Engineer: The target is ATP synthase subunit delta from Bacteroidia, possibly a single domain of it. Target sequence: MNESKISVRYAKALFQLGKEKNRLETFIADIHLVEDLCNESGDFWLMLESPVAKTSQKRLAIQRIFEGKVDIDTLKFLDLVVQNRREAYLKDISRNFLVLCRKDQGILSATLTSASEMELTVRNQLKDLLAKSFDSQIELKEVIDEDIIGGFVIRVEDQQLDASVSTQLNQIKRELLSNYSN
Starting binder sequence: DDREELYNLFARVAERDAIEKIKEIEKIKDEKERERLIKKVIVFFNIKLILFGNLLKNEKMRKRVKRFLFGDN

Folding the sequences together gives this model.
Amino acid sequence: MNESKISVRYAKALFQLGKEKNRLETFIADIHLVEDLCNESGDFWLMLESPVAKTSQKRLAIQRIFEGKVDIDTLKFLDLVVQNRREAYLKDISRNFLVLCRKDQGILSATLTSASEMELTVRNQLKDLLAKSFDSQIELKEVIDEDIIGGFVIRVEDQQLDASVSTQLNQIKRELLSNYSN
Amino acid sequence: DDREELYNLFARVAERDAIEKIKEIEKIKDEKERERLIKKVIVFFNIKLILFGNLLKNEKMRKRVKRFLFGDN
Repeated sequence: MNESKISVRYAKALFQLGKEKNRLETFIADIHLVEDLCNESGDFWLMLESPVAKTSQKRLAIQRIFEGKVDIDTLKFLDLVVQNRREAYLKDISRNFLVLCRKDQGILSATLTSASEMELTVRNQLKDLLAKSFDSQIELKEVIDEDIIGGFVIRVEDQQLDASVSTQLNQIKRELLSNYSN
Repeated sequence: DDREELYNLFARVAERDAIEKIKEIEKIKDEKERERLIKKVIVFFNIKLILFGNLLKNEKMRKRVKRFLFGDN
């Protein structure tokens, strides 16, 4: 888990504010925009991470970029993050906030990491099985990692469950080796 | 083709692992919690079988699994 306690704290604060003001949908749209910019604009991200740029310059940049583009409360939140020198966590804050929102909507995120692309029918079977197990809608993301030897990893939420085919393969290997322990 | 042999080997080990987990879960007093956890173990067991079966459709992956389990022999 690469998530920090700081990122979770800020994400929960924004989530609580959105619940209190009945504006979660608005904040979700705004945070998607922020996340997209962080991921797609290297110049924006480099500016935020710069150790030589003054906090006042970063705050002005946030204002200039997002004023009129996001809700005033979202803008105040982004300003607070920079004011507290937590801009390096902005990607993680955004991700954690969206996870909280999906949970509130009854949607769980699952990540399947595998060595090869999965057939659509198999993918749908997996979604259905996970949905039944968790009594929730499942948003399934596939990640291809060709270096995984005979293994799959399924993560549901960052902290709830990590299921792996590789564990079973390692157990088989250990059993085969122990039969030759002389 | 040794697809069936690899699948059956994996299935036996995965089933044994699921059974061991269920034995521990049956020690839990709360019947509703026990039932919920057993359902999850069974669902995840089936998911592992589906994933491994799909993996074995790819000949390159079958060779990698054999190499991992049995070496280059």

Analyst: Both the structures and the effects discussed here are computed, with each effect judged from the predicted binding interface; none of it is measured.

Engineer: Estimate whether R to D at position 16 improves, impairs, or maintains binding. R16 sits on the binder's first helix and forms a salt bridge with the target's E175.

Analyst: It likely maintains binding, so the starting design remains the baseline. The mutant has no dependable predicted pose, so D16's contacts can't be read. D reverses the charge opposite E175, yet the prediction hardly moves. The salt bridge may therefore contribute little here.

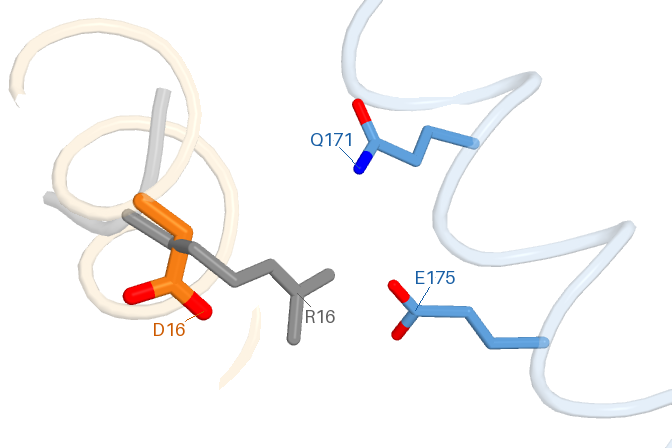
Close-up of R to D at position 16 near the target's Q171 and E175, with the old side chain gray, the new one orange and the target blue. The close-ups each come from a single predicted structure, whose polar contacts are dashed; the description keeps to bonds found in a majority of the models.

Engineer: How would A to K at position 14, R to H at position 16 and F to Y at position 44, made together, change the interaction with the target? On helix 1, A14 packs against the target's Q168 and its backbone hydrogen-bonds to that residue, while R16 pairs with E175. On helix 2, F44 packs against the target's F134 and L161.

Analyst: They would weaken it, by prediction, and the baseline stays put. No trustworthy pose comes with this mutant either, so the new contacts are unknown. One possible factor is polarity, since Y44 brings a hydroxyl to a greasy spot, but the three substitutions can't be separated.

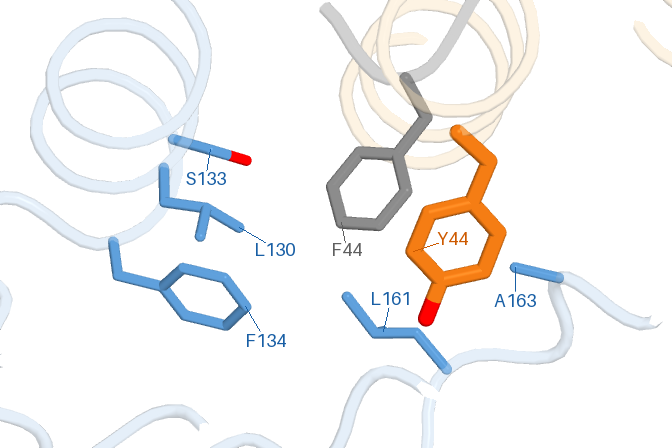
Close-up of F to Y at position 44, with the target's L130, S133, F134, L161 and A163.

Engineer: Does the mutant with F to I at position 44 lose affinity for the target? F44 is still the helix 2 residue against the target's F134 and L161.

Analyst: No, it is predicted to gain affinity, and I44 is carried into the new baseline. I44 keeps L161, gives up F134 and picks up A163. Nearby, the binder's K48 gains a hydrogen bond to the target's Q168. A smaller, still greasy side chain probably suits this spot better than the large ring.

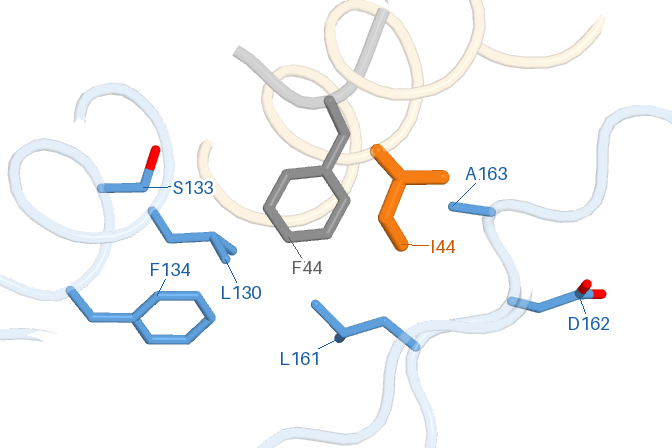
Close-up of F to I at position 44, with the target's L130, S133, F134, L161, D162 and A163.

Engineer: Estimate whether F to H at position 10, A to S at position 14 and K to N at position 40 together improve, impair, or maintain binding. F10 packs against the target's V165, Q168, L169 and I172. A14 touches Q168, and K40, on helix 2, lies against L161.

Analyst: They likely maintain binding, and none is carried forward. H10 keeps only V165 and Q168, while S14 and N40 make only marginal contact. That thinning would suggest a loss, so the contacts don't explain the tie.

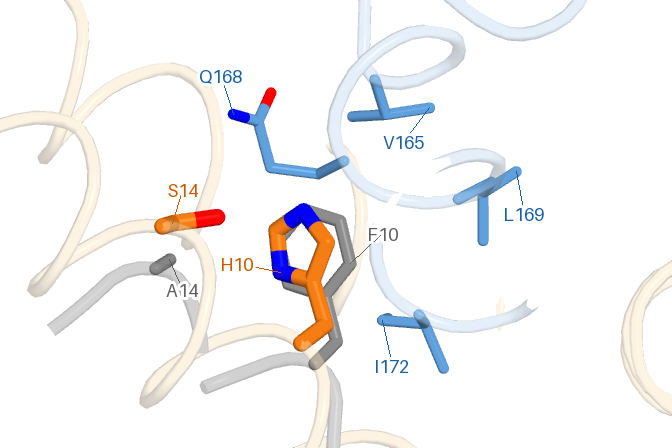
Close-up of F to H at position 10 and A to S at position 14, with the target's V165, Q168, L169 and I172.

Engineer: How would F to W at position 68 change the interaction with the target? F68 is on helix 3, packed against the target's L169, N170 and K173, with its backbone hydrogen-bonded to K173.

Analyst: It would weaken it, according to the prediction, so F68 stays. W68 still packs against L169 and N170 but loses both contacts with K173. The larger ring system probably fits less well in the space that F fills.

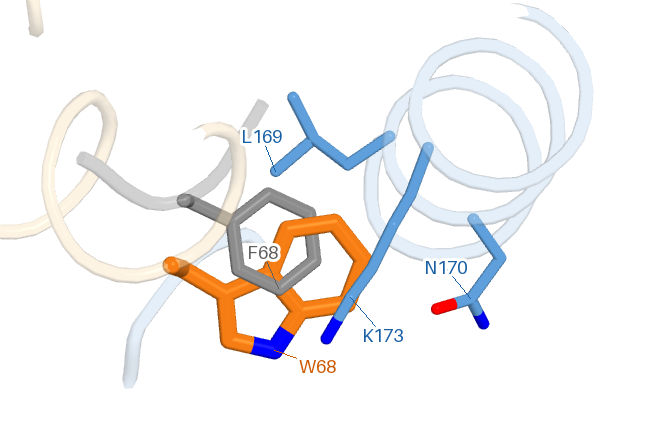
Close-up of F to W at position 68, with the target's L169, N170 and K173.

Engineer: Does the mutant combining V to F at position 43, L to N at position 55 and M to Y at position 61 lose affinity for the target? V43, on helix 2, packs against the target's S133. L55, farther along that helix, only grazes G150, and M61, on helix 3, has no steady contact.

Analyst: No, it is predicted to gain affinity, by a large margin. All three substitutions join the baseline. F43 now reaches the target's L129, L130, S133 and L161. N55 packs against F152 and hydrogen-bonds to S116 and to the backbone of A115 and S116. Y61 packs against A115, I149 and F152 and hydrogen-bonds to the backbone of I149. Weak contacts have become substantial ones at all three positions, which plausibly drives the gain, though how much each contributes is unknown.

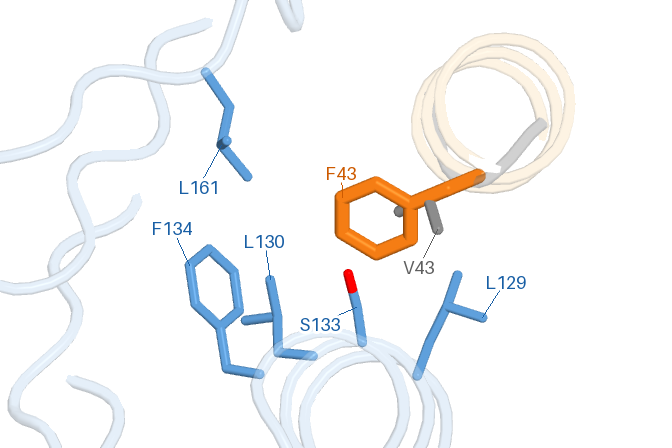
Close-up of V to F at position 43, with the target's L129, L130, S133, F134 and L161.

Engineer: Estimate whether L to I at position 9 improves, impairs, or maintains binding. L9 is near the start of helix 1 and packs against the target's I172.

Analyst: It likely maintains binding, and the baseline keeps L9. I9 packs against the same I172. The two side chains are equally greasy and the same size, which probably explains the tie.

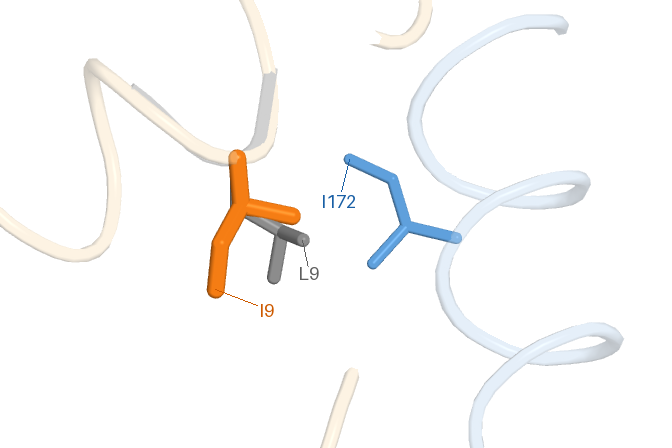
Close-up of L to I at position 9, with the target's I172.

Engineer: How would F to K at position 10, R to Q at position 16 and F to Y at position 43 together change the interaction with the target? F10 packs against the target's V165 and Q168, R16 pairs with E175, and F43 covers L129, L130, S133 and L161.

Analyst: They would weaken it severely, by prediction, and all three are dropped. The model offers no reliable pose, so the replacements' contacts are unknown. K10 would put a full charge where a greasy ring was packing, a plausible source of trouble, but the blame can't be divided.

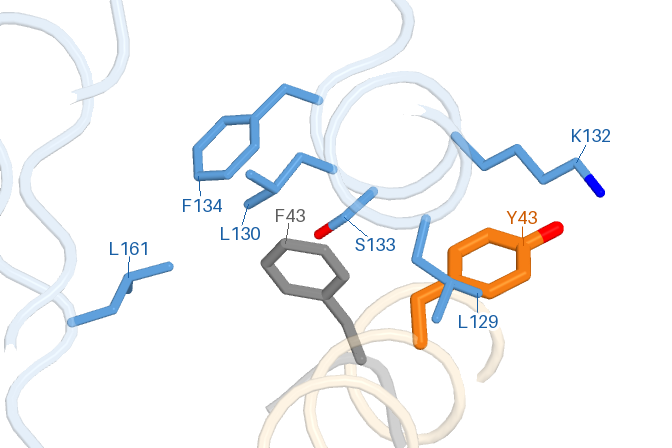
Close-up of F to Y at position 43, with the target's L129, L130, K132, S133, F134 and L161.

Engineer: Does the mutant with V to I at position 65 lose affinity for the target? V65 is on helix 3 and makes only slight contact with the target's I149.

Analyst: Yes, a large loss of affinity is predicted, and V65 is retained. Yet I65 packs against both I149 and L169, more contact than V65 had. The listed contacts therefore don't account for the drop; crowding from the extra carbon is only a possibility.

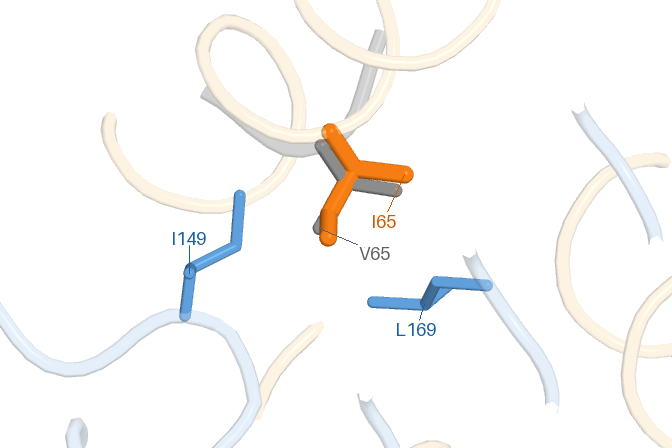
Close-up of V to I at position 65, with the target's I149 and L169.

Engineer: Estimate whether D to F at position 17 improves, impairs, or maintains binding. D17 is on helix 1, hydrogen-bonded to the target's Q168.

Analyst: It likely improves binding, and F17 enters the baseline. The bond to Q168 is gone, but F17 packs against the target's T167 and Q171. Elsewhere, the binder's K48 gains a salt bridge with D162. The broad ring probably offers more contact surface than the small charged side chain did.

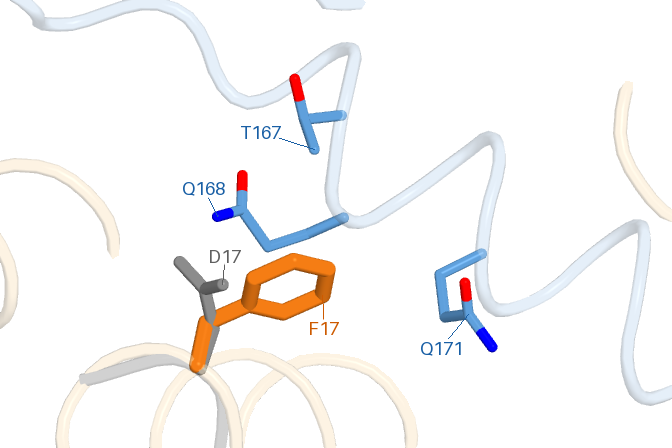
Close-up of D to F at position 17, with the target's T167, Q168 and Q171.

Engineer: How would N to K at position 46, K to R at position 60 and R to Y at position 64 together change the interaction with the target? N46, on helix 2, barely meets the target's L129. On helix 3, K60 forms a salt bridge with E146, and R64 packs against D147 and hydrogen-bonds to the backbone of E146 and D147.

Analyst: They would weaken it greatly, by prediction, leaving the baseline unchanged. K46 gains packing on L129, but R60 nearly loses E146, and Y64 swaps its hydrogen bonds for packing on I149. K48's salt bridge with D162 also disappears. Lost polar contacts may outweigh the added packing, though this mutant doesn't show which substitution matters most.

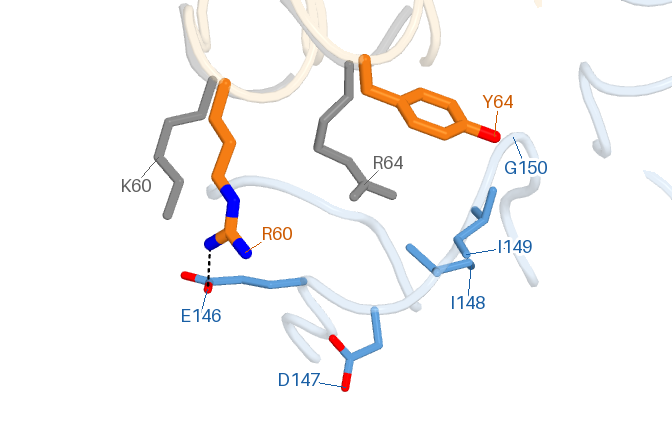
Close-up of R to Y at position 64 and K to R at position 60, with the target's E146, D147, I148, I149 and G150.

Engineer: Does the mutant with R to L at position 64, made alone, lose affinity for the target? R64 has the same contacts with E146 and D147 as before.

Analyst: Yes, a large loss is predicted, and R64 stays. No pose is reliable enough to show what L64 touches. L is uncharged and its side chain can't hydrogen-bond, so it can't replace what R64 does at E146 and D147. That is the likely reason, and here no other substitution confuses the picture.

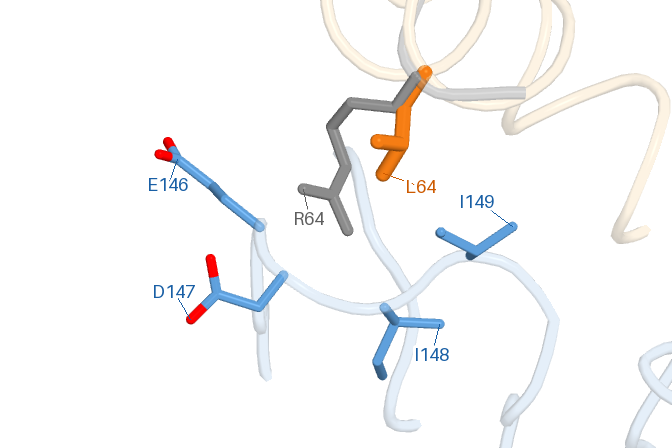
Close-up of R to L at position 64, the mutant laid onto the earlier design's pose, with the target's E146, D147, I148 and I149.

Engineer: Estimate whether N to Q at position 55 improves, impairs, or maintains binding. N55 hydrogen-bonds to the target's S116 and to the backbone of A115 and S116, and packs against F152.

Analyst: It likely impairs binding, so N55 is kept. Q55 retains all of those contacts and adds packing on A115. The losses lie elsewhere: the binder's F10 no longer packs against I172, and N54 loses a hydrogen bond to the backbone of E117. Q's extra length may disturb the fit, but that is a tentative reading.

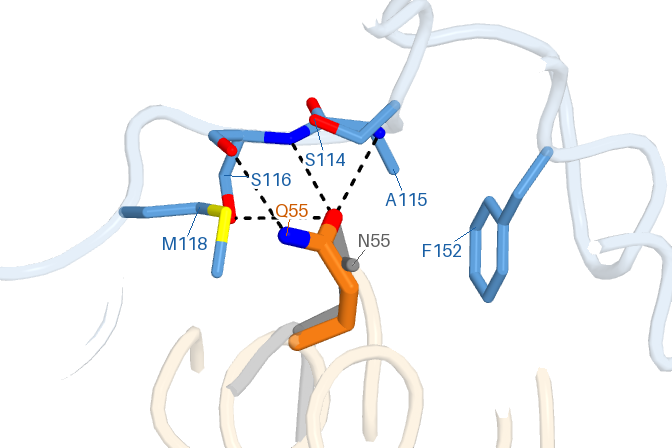
Close-up of N to Q at position 55, with the target's S114, A115, S116, M118 and F152.

Engineer: How would R to P at position 16, L to I at position 51 and V to L at position 65 together change the interaction with the target? R16 pairs with E175, L51 on helix 2 packs against L112, F152 and I154, and V65 scarcely meets I149.

Analyst: They would weaken it badly, by prediction, and the baseline is untouched. P16 has no steady contact, I51 keeps its old partners and adds L126, and L65 packs against L169. P commonly disrupts helices, so it is a reasonable suspect, but the substitutions can't be told apart.

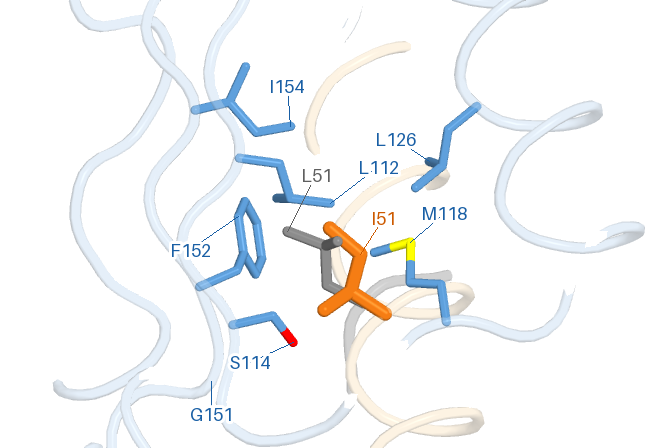
Close-up of L to I at position 51, with the target's L112, S114, M118, L126, G151, F152 and I154.

Engineer: Does the mutant with N to K at position 55 lose affinity for the target? N55 still holds S116, the backbone of A115 and S116, and F152.

Analyst: Yes, a large loss is predicted, and N55 remains. K55 packs against F152 but makes none of the hydrogen bonds. K48's salt bridge with D162 is lost too. A long, charged side chain probably can't replace the compact, neutral N here.

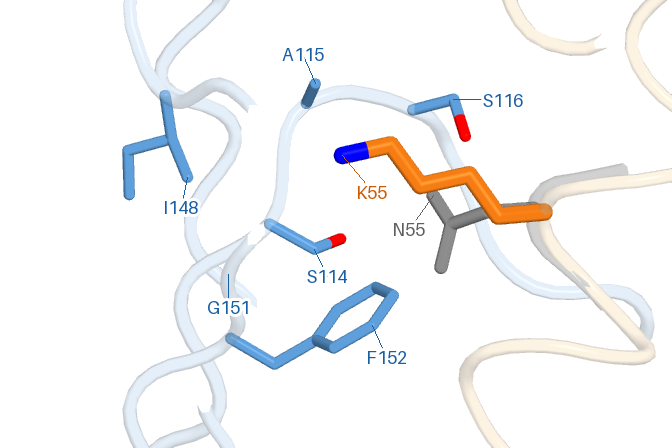
Close-up of N to K at position 55, with the target's S114, A115, S116, I148, G151 and F152.

Engineer: Estimate whether K to I at position 21 improves, impairs, or maintains binding. K21 is on helix 1 and has no steady contact with the target.

Analyst: It likely impairs binding, and by a lot, so K21 stays. I21 has no steady contact either. The binder's K48 loses its salt bridge with D162, while N55 gains a hydrogen bond to S114. Those shifts don't clearly explain so large a drop.

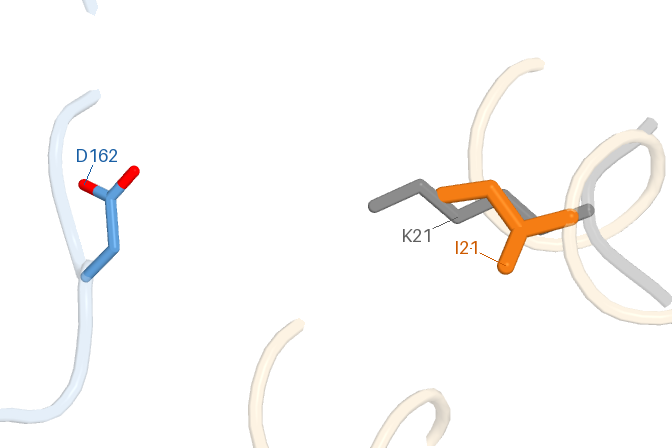
Close-up of K to I at position 21, with the target's D162.

Engineer: Which design is the best overall, and what does it carry?

Analyst: It is the baseline with D to F at position 17, V to F at position 43, F to I at position 44, L to N at position 55 and M to Y at position 61. It is predicted to be far better than the start. Final binder sequence: DDREELYNLFARVAERFAIEKIKEIEKIKDEKERERLIKKVIFIFNIKLILFGNNLKNEKYRKRVKRFLFGDN

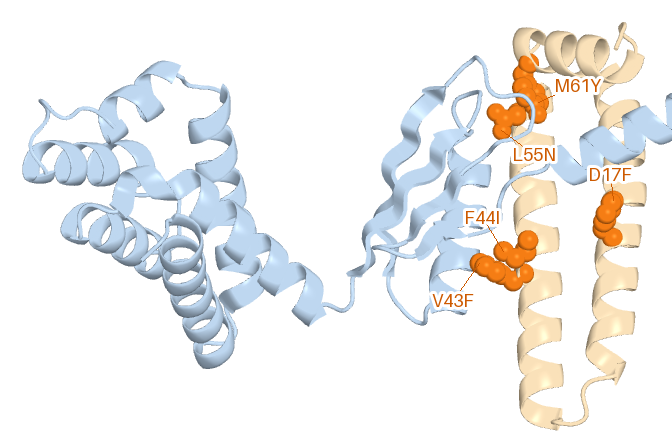
The whole final complex, with the target pale blue, the binder pale orange and the side chains that differ from the start shown as orange spheres.

Engineer: What does this target want from a binder?

Analyst: The predictions favor greasy packing combined with well-placed polar contacts. On helix 2, they favor a compact I at position 44, facing the target's L161 and A163. F43 beside it covers L129, L130, S133 and L161, although it arrived together with N55 and Y61, so its own share is unproven. On helix 1, an aromatic F at position 17 is favored over D, against T167 and Q171.

The polar contacts need more exact side chains. At position 55, near A115 and S116, N is favored over both the longer Q and the charged K. At position 64, R is favored for its bonds to the backbone of E146 and D147; L alone is predicted to be very costly, and Y fares badly in company. Y61 spans A115, I149 and F152, but was never tested alone.

Some positions are best left as they are. F68 is favored over W, V65 over I, and K21 over I, the last two for reasons the contacts don't reveal. Position 9 accepts either L or I. Position 16 tolerated D in the starting design, while H, Q and P appeared only in losing combinations. Position 10 tolerated H in one combination, but K belonged to a mutant that fell sharply.

The predictions therefore advise against trading R64 or N55 for side chains that merely add bulk or grease, and against judging a substitution by its contact gains alone: I65 gains contacts and is still predicted to bind far worse.